# Point mutations in a minibinder against a HAMP domain-containing protein

The target was a HAMP domain-containing protein from Enterobacteriaceae, possibly represented here by a single domain.

Target sequence: SLRRAVAAAERIAQQDLTGEVKSRGRDEVAQLMTGMAAMKDALTGVVRQVRGATDSIAMASREVAVGSHDLSQRTEQAASNLQKT

Starting minibinder, 72 residues: SEQEAERQELKSLDEKILAKLQSFLKKEKVFFKIAKGNGNKSLAKDVKDLIGEIEGLIKKIKGILATLDAMA

The two are predicted to dock like this:
């Protein structure tokens, strides 16, 4: 009957979504999980490189900040010397 | 003169420092986008704070260069 055909189609459609998606989805999920793990590792590496480079730049910038006082004093002295001559 | 040679020496040094700071700023701005897109809020904050510090130093160095140029 029509009702049995509809029920069979619904089971097939649900099994196509659940069963085949889960069977292909298990292979596809495993591939996705593997790809996601590799991408996570790559992103972790990039983030680690960013943090390392940022720490190095911060250190260099602090050296510049310390030295900028000396540069300002040397500039003021040079300006004063030119005015005196 | 000796005073002009000193001015040129200071100018050359400050220009090299400025170029390096501008390079750092460019890199840190890219790093900010990476950290923010990654959802790493701690790194994004550290990078943003450093960007501010570098911008302040750039402004200071540009001021020194302007003083040196005015002496010419």
């Amino acid at each position: 009957s029509l009702r049995r055909a509809v029920a069979a189609a619904e089971r097939i459609a649900q099994q196509d979504l659940t069963g085949e998606v889960k069977s292909r989805g298990r292979d596809e999920v495993a591939q996705l999980m593997t790809g996601m793990a590799a991408m996570k590792d790559a992103l972790t590496g990039v983030v680690r490189q960013v943090r390392g480079a940022t720490d190095s730049i911060a250190m260099a910038s602090r050296e510049v900040a310390v030295g900028s006082h000396d540069l300002s004093q040397r500039t003021e002295q040079a300006a004063s010397n030119l005015q005196k001559t | 003169s000796e005073q002009e040679a000193e001015r040129q020496e200071l100018k050359s040094l400050d220009e090299k420092i400025l170029a390096k700071l501008q390079s750092f700023l460019k890199k840190e701005k890219v790093f900010f986008k990476i950290a923010k897109g990654n959802g790493n809020k701690s790194l994004a904050k550290d990078v943003k704070d450093l960007i501010g510090e570098i911008e302040g130093l750039i402004k200071k160095i540009k001021g020194i260069l302007a003083t040196l140029d005015a002496m010419a």

The site was a long, mostly helical surface running from target L43 to T85. All structures were computer models, and the effects on binding were predicted from them rather than measured. Each step introduced one mutation into the parent sequence, meaning the best design up to that point.

## N40D

The predicted verdict on N40D was neutral for binding, and the parent sequence was kept. The mutation put a negative charge in the loop between the binder's two helices. Neither design could be placed reliably on the target, so contacts offered no explanation.

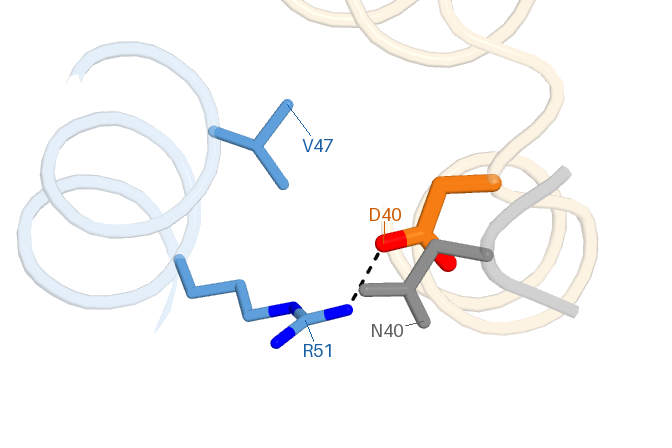
Close-up of N40D, with the old side chain in gray, the new one in orange, and target V47 and R51 in blue. Only one of the repeated predictions is pictured each time, with dashes for its possible hydrogen bonds; the text goes by what most predictions agree on, which may be fewer bonds.

## L43K

Relative to the parent sequence, binder L43K was predicted to be detrimental and was dropped. A hydrophobic side chain in helix 2 became a charged one, but with both poses uncertain, no particular contact could be blamed.

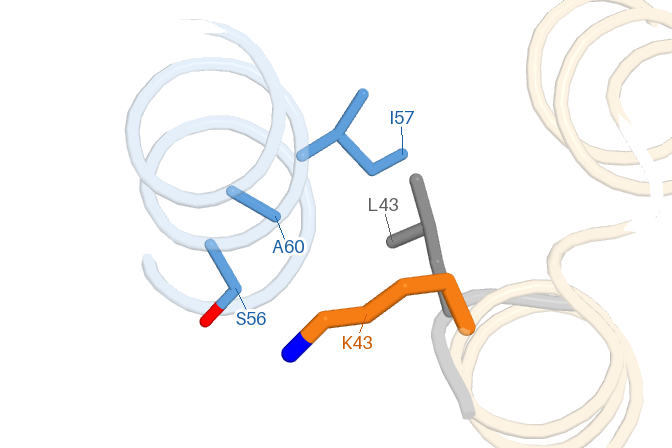
L43K with target S56, I57 and A60, the old binder overlaid on the new pose.

## N38I

Against the parent sequence, N38I gave far stronger predicted binding and was carried forward. The previously uncertain complex now had a defined pose, in which I38, in helix 1, packed against target L43 and made a backbone hydrogen bond to target Q15. Replacing a polar amide with a hydrocarbon probably suited the nonpolar surface at this end of the site.

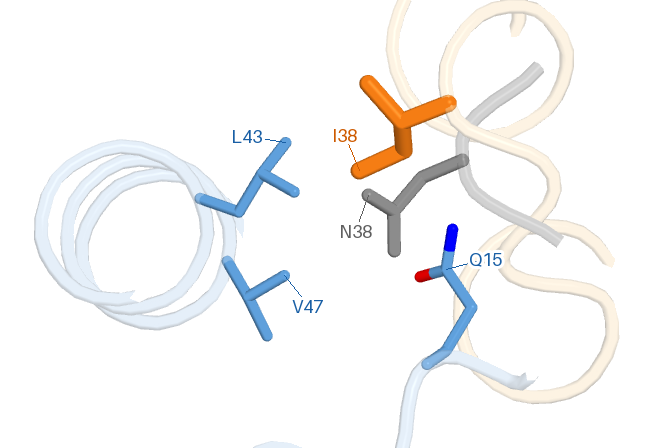
N38I with target Q15, L43 and V47.

## L68Q

With L68Q, the modelled binder was far looser than the parent sequence, so leucine stayed. L68, in helix 2, had rested against target T75, whereas the variant had no dependable pose. Glutamine was presumably a poor partner for the threonine's methyl group.

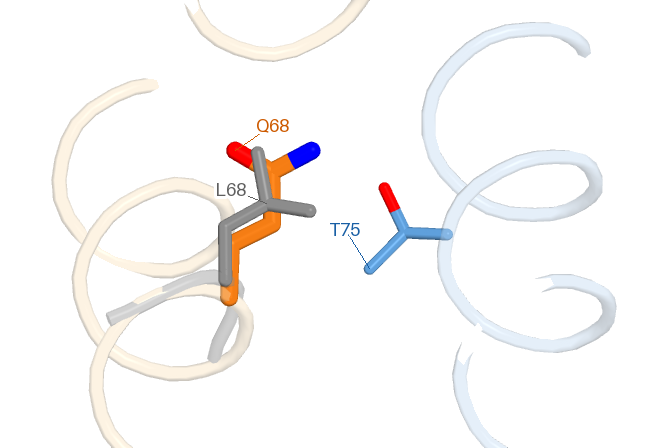
L68Q with target T75, the variant overlaid on the earlier design's pose.

## L57G

L57G was computed to be strongly destabilizing for binding and was rejected. L57, in helix 2, had covered target S61, V64 and A65, while glycine held no lasting contact. Binder E9, D14 and I17 gained contacts with target R74, L71 and S68, respectively, but binder K60 lost target S68 and binder I64 lost target L71. Glycine probably left a central cavity and may also have loosened the helix.

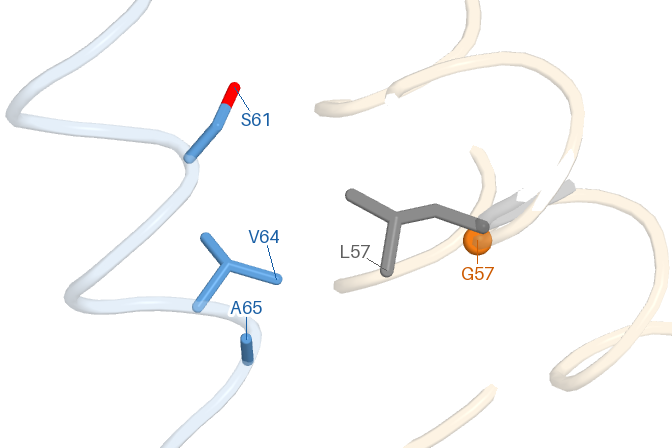
L57G with target S61, V64 and A65.

## L50V

The models marked L50V as likely detrimental, and it was not retained. Leucine at this helix 2 position had contacted target I57 and A58, and valine met T54 and A58 instead. The shorter, β-branched side chain apparently could not reach the large hydrophobic surface of I57.

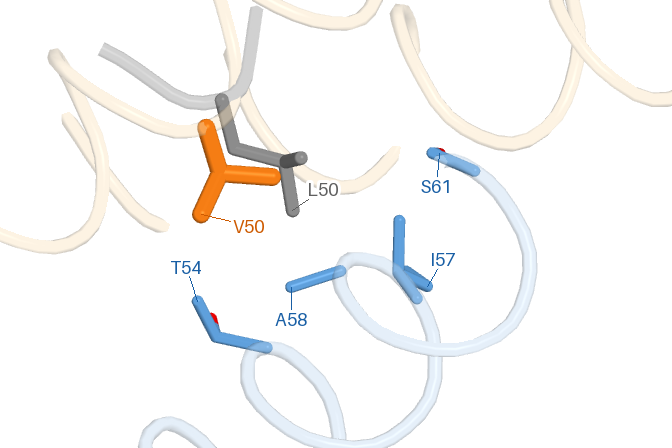
L50V with target T54, I57, A58 and S61.

## N40K

N40K and the parent sequence were about equivalent in predicted binding, so asparagine remained. Binder N40 had only grazed target Q15, V47 and R51, and lysine lay against V47 without evident benefit. Together with N40D, this suggested that the loop position tolerated either charge.

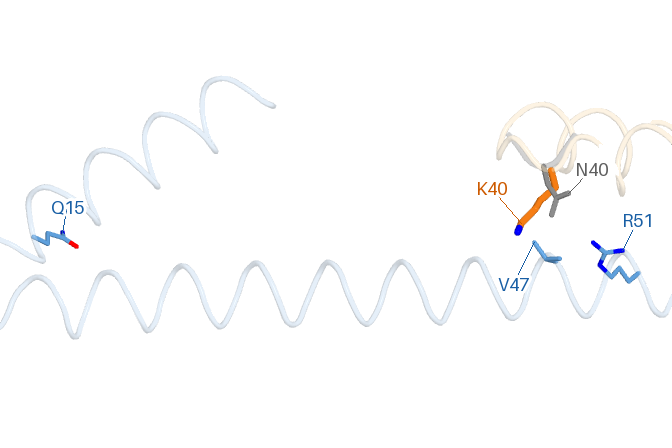
N40K with target Q15, V47 and R51.

## K60R

K60R yielded a binder expected to be about as tight as the parent sequence, which was kept. K60, in helix 2, had both packed against and hydrogen-bonded to target S68. Arginine preserved the hydrogen bond, so one long, basic side chain seemed able to stand in for another.

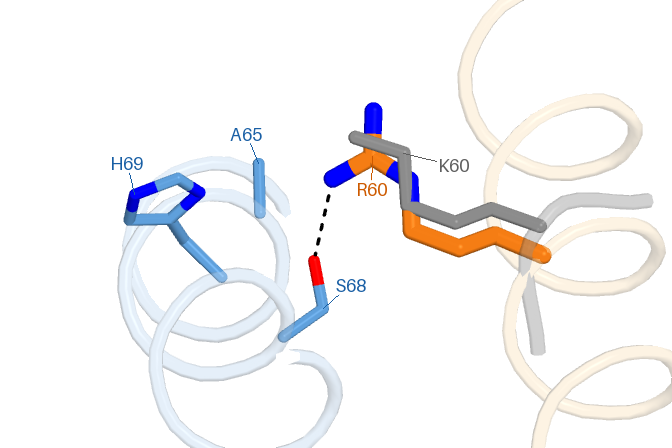
K60R with target A65, S68 and H69.

## T67L

The computed verdict on T67L was strongly destabilizing for binding, and it was discarded. T67, in helix 2, had sat against target T75, but leucine found no consistent partner. Binder I17 also lost target V64, and binder K60 lost target S68. The larger side chain may have fitted poorly enough to disturb distant packing.

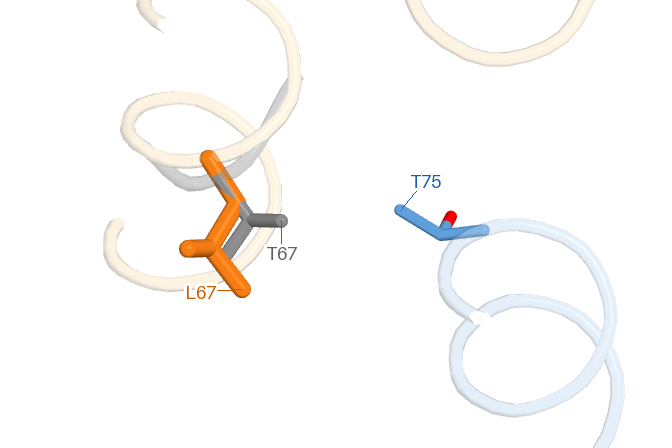
T67L with target T75.

## L50F

L50F was predicted to be detrimental relative to the parent sequence and was set aside. The binder adopted a different pose, with F50 against target V64, G67, S68 and L71 instead of I57 and A58. Since valine had also fared worse, the original location appeared to favor leucine's size and shape over hydrophobicity alone.

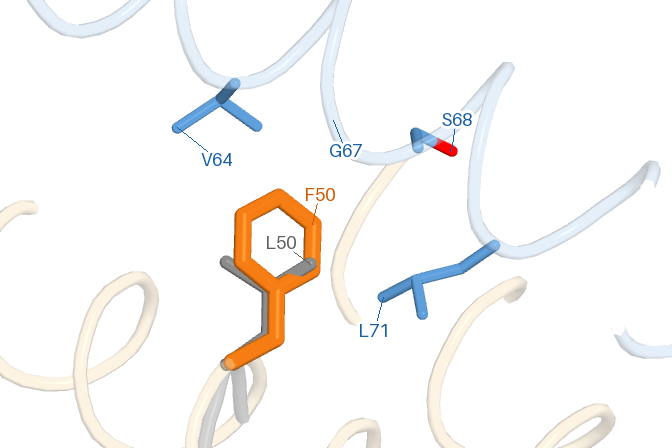
L50F with target V64, G67, S68 and L71, the old binder overlaid on the new pose.

## K60S

Compared with the parent sequence, K60S was weaker in predicted binding and was not adopted. Both the hydrogen bond and the packing with target S68 disappeared. Serine was probably too short to span a gap that lysine and arginine could bridge.

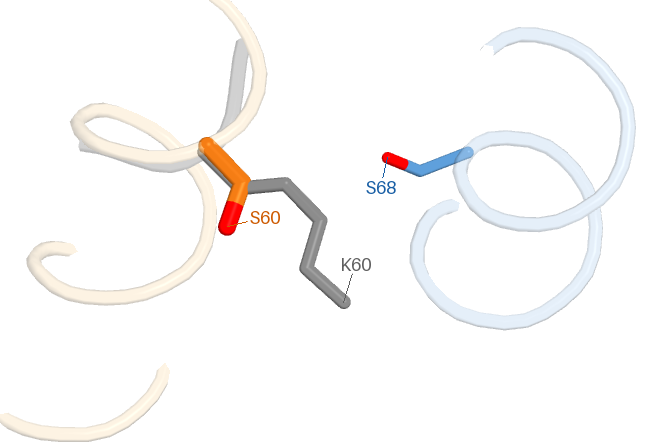
K60S with target S68.

## I17L

I17L produced a binder predicted to be far tighter, and this became the parent sequence. I17, in helix 1, had contacted target V64, and leucine reached S68 as well. Binder E9 gained a salt bridge to target R74, while binder D14 and I61 gained packing against target L71 and S68, respectively. In exchange, binder K60 released target S68 and binder I64 released target L71. Moving the side-chain branch away from the backbone plausibly let the helices settle together better.

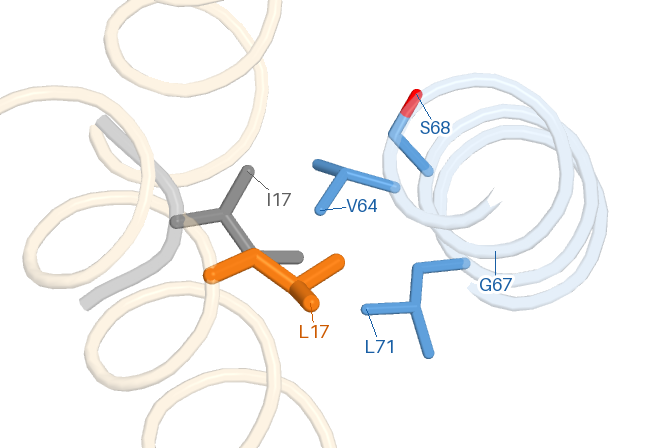
I17L with target V64, G67, S68 and L71.

## L10V

L10V was modelled as strongly destabilizing for binding and was rejected. L10, in helix 1, had leaned on target R74. Valine touched both R74 and target L71, but binder I64 lost target T75. The local contacts did not explain so large a penalty, although the distant loss hinted at a shift in packing.

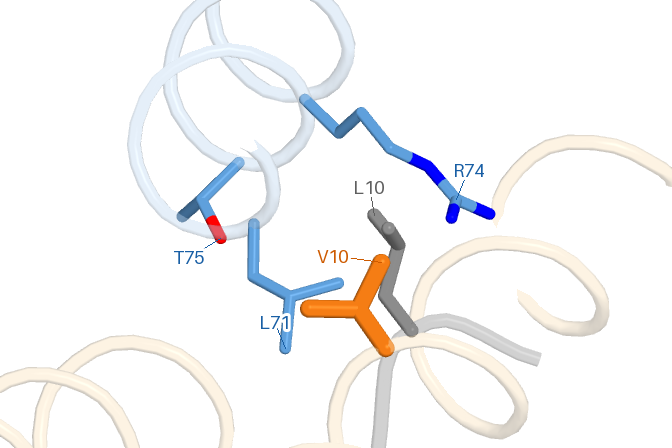
L10V with target L71, R74 and T75.

## L43D

Binder L43D was expected to be highly detrimental relative to the parent sequence and was dropped. Leucine had nestled against target V47, V50 and R51, whereas the variant could not be positioned with confidence. As lysine had also been unfavorable, this largely nonpolar patch seemed to disfavor either charge, despite the nearby arginine.

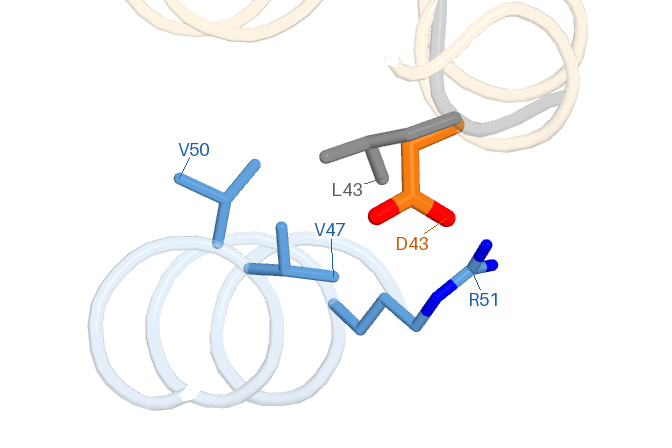
L43D with target V47, V50 and R51, the variant overlaid on the earlier design's pose.

## L13K

Against the parent sequence, L13K was roughly equivalent in computed binding, and leucine was retained. Both residues at this helix 1 position contacted target L71, though lysine brought a positive charge near target R74. Its aliphatic stem may have replaced leucine's packing well enough, with little cost from repulsion.

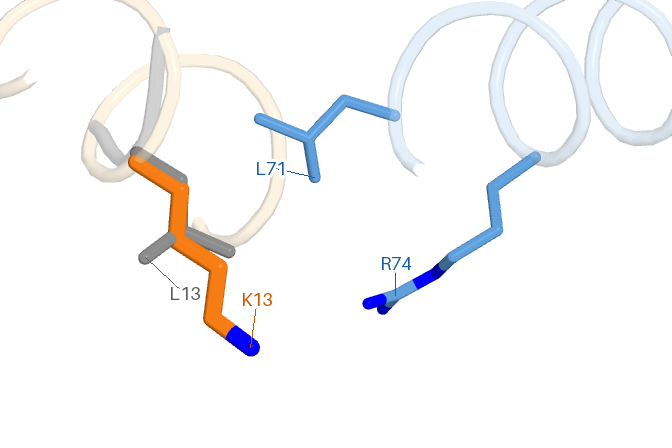
L13K with target L71 and R74.

## I38F

With I38F, the binder was predicted to be about as tight as the parent sequence, so isoleucine stayed. In that parent, I38 only brushed target L43 and V47, while phenylalanine packed against both and against V46. Binder I34 gained target V50, but binder L43 lost target V47, so gains and losses may have cancelled.

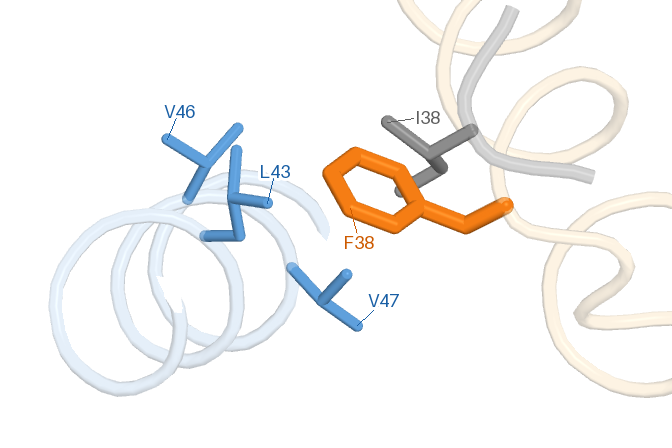
I38F with target L43, V46 and V47.

## E6D

The predicted verdict on E6D was strongly destabilizing for binding, and glutamate was kept. E6, in helix 1, had formed a salt bridge with target R74. Aspartate made no persistent contact, and binder L17 lost target S68. With the charge unchanged, the missing methylene group probably left the carboxylate out of reach.

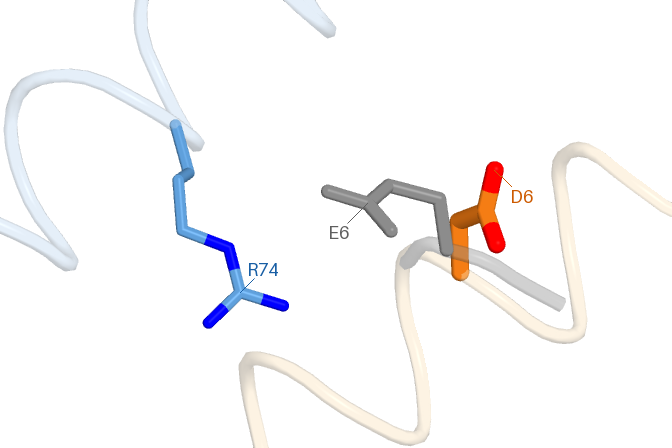
E6D with target R74.

## The resulting design and the target's preferences

The best design overall carried N38I and I17L. Its predicted binding was far better than that of the starting sequence, and its interface was modelled with confidence.

Final sequence: SEQEAERQELKSLDEKLLAKLQSFLKKEKVFFKIAKGIGNKSLAKDVKDLIGEIEGLIKKIKGILATLDAMA

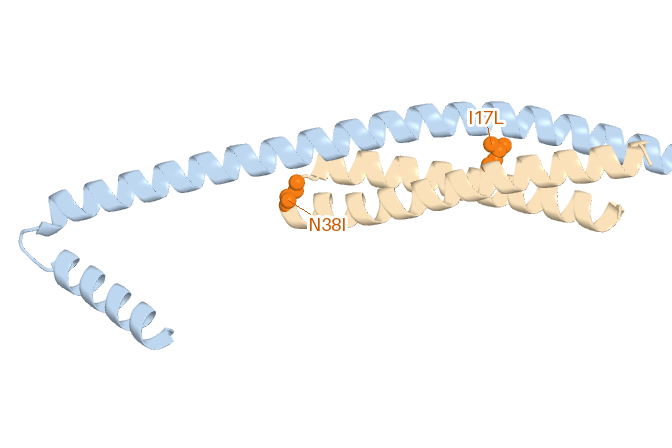
The whole final complex, with the target in pale blue, the binder in pale orange, and side chains that differ from the start as orange spheres.

The predictions favored a long hydrophobic seam along the target helix. On binder helix 2, L43 met target V47, V50 and R51, L50 met target T54, I57 and A58, L57 met target S61 and A65, and L68 met target T75. On helix 1, leucine was preferred to the β-branched alternatives tried at positions 10 and 17. Binder L21, F24, F31, I61, I64 and M71 extended the seam but were not varied. At binder position 38, isoleucine far outperformed asparagine despite its light final contact, and phenylalanine served about equally well.

Polar contacts appeared to depend on reach. The models favored glutamate at binder position 6 for target R74, and lysine or arginine at position 60 while it still contacted target S68. Salt bridges from binder E9 to target R74 and from binder D46 to target R51 went untested, and binder positions 13 and 40 tolerated charge. The predictions argued against charge at binder position 43, a smaller or bulkier residue at 50, glycine at 57, leucine in place of threonine at 67, glutamine at 68, and a shortened acid at 6.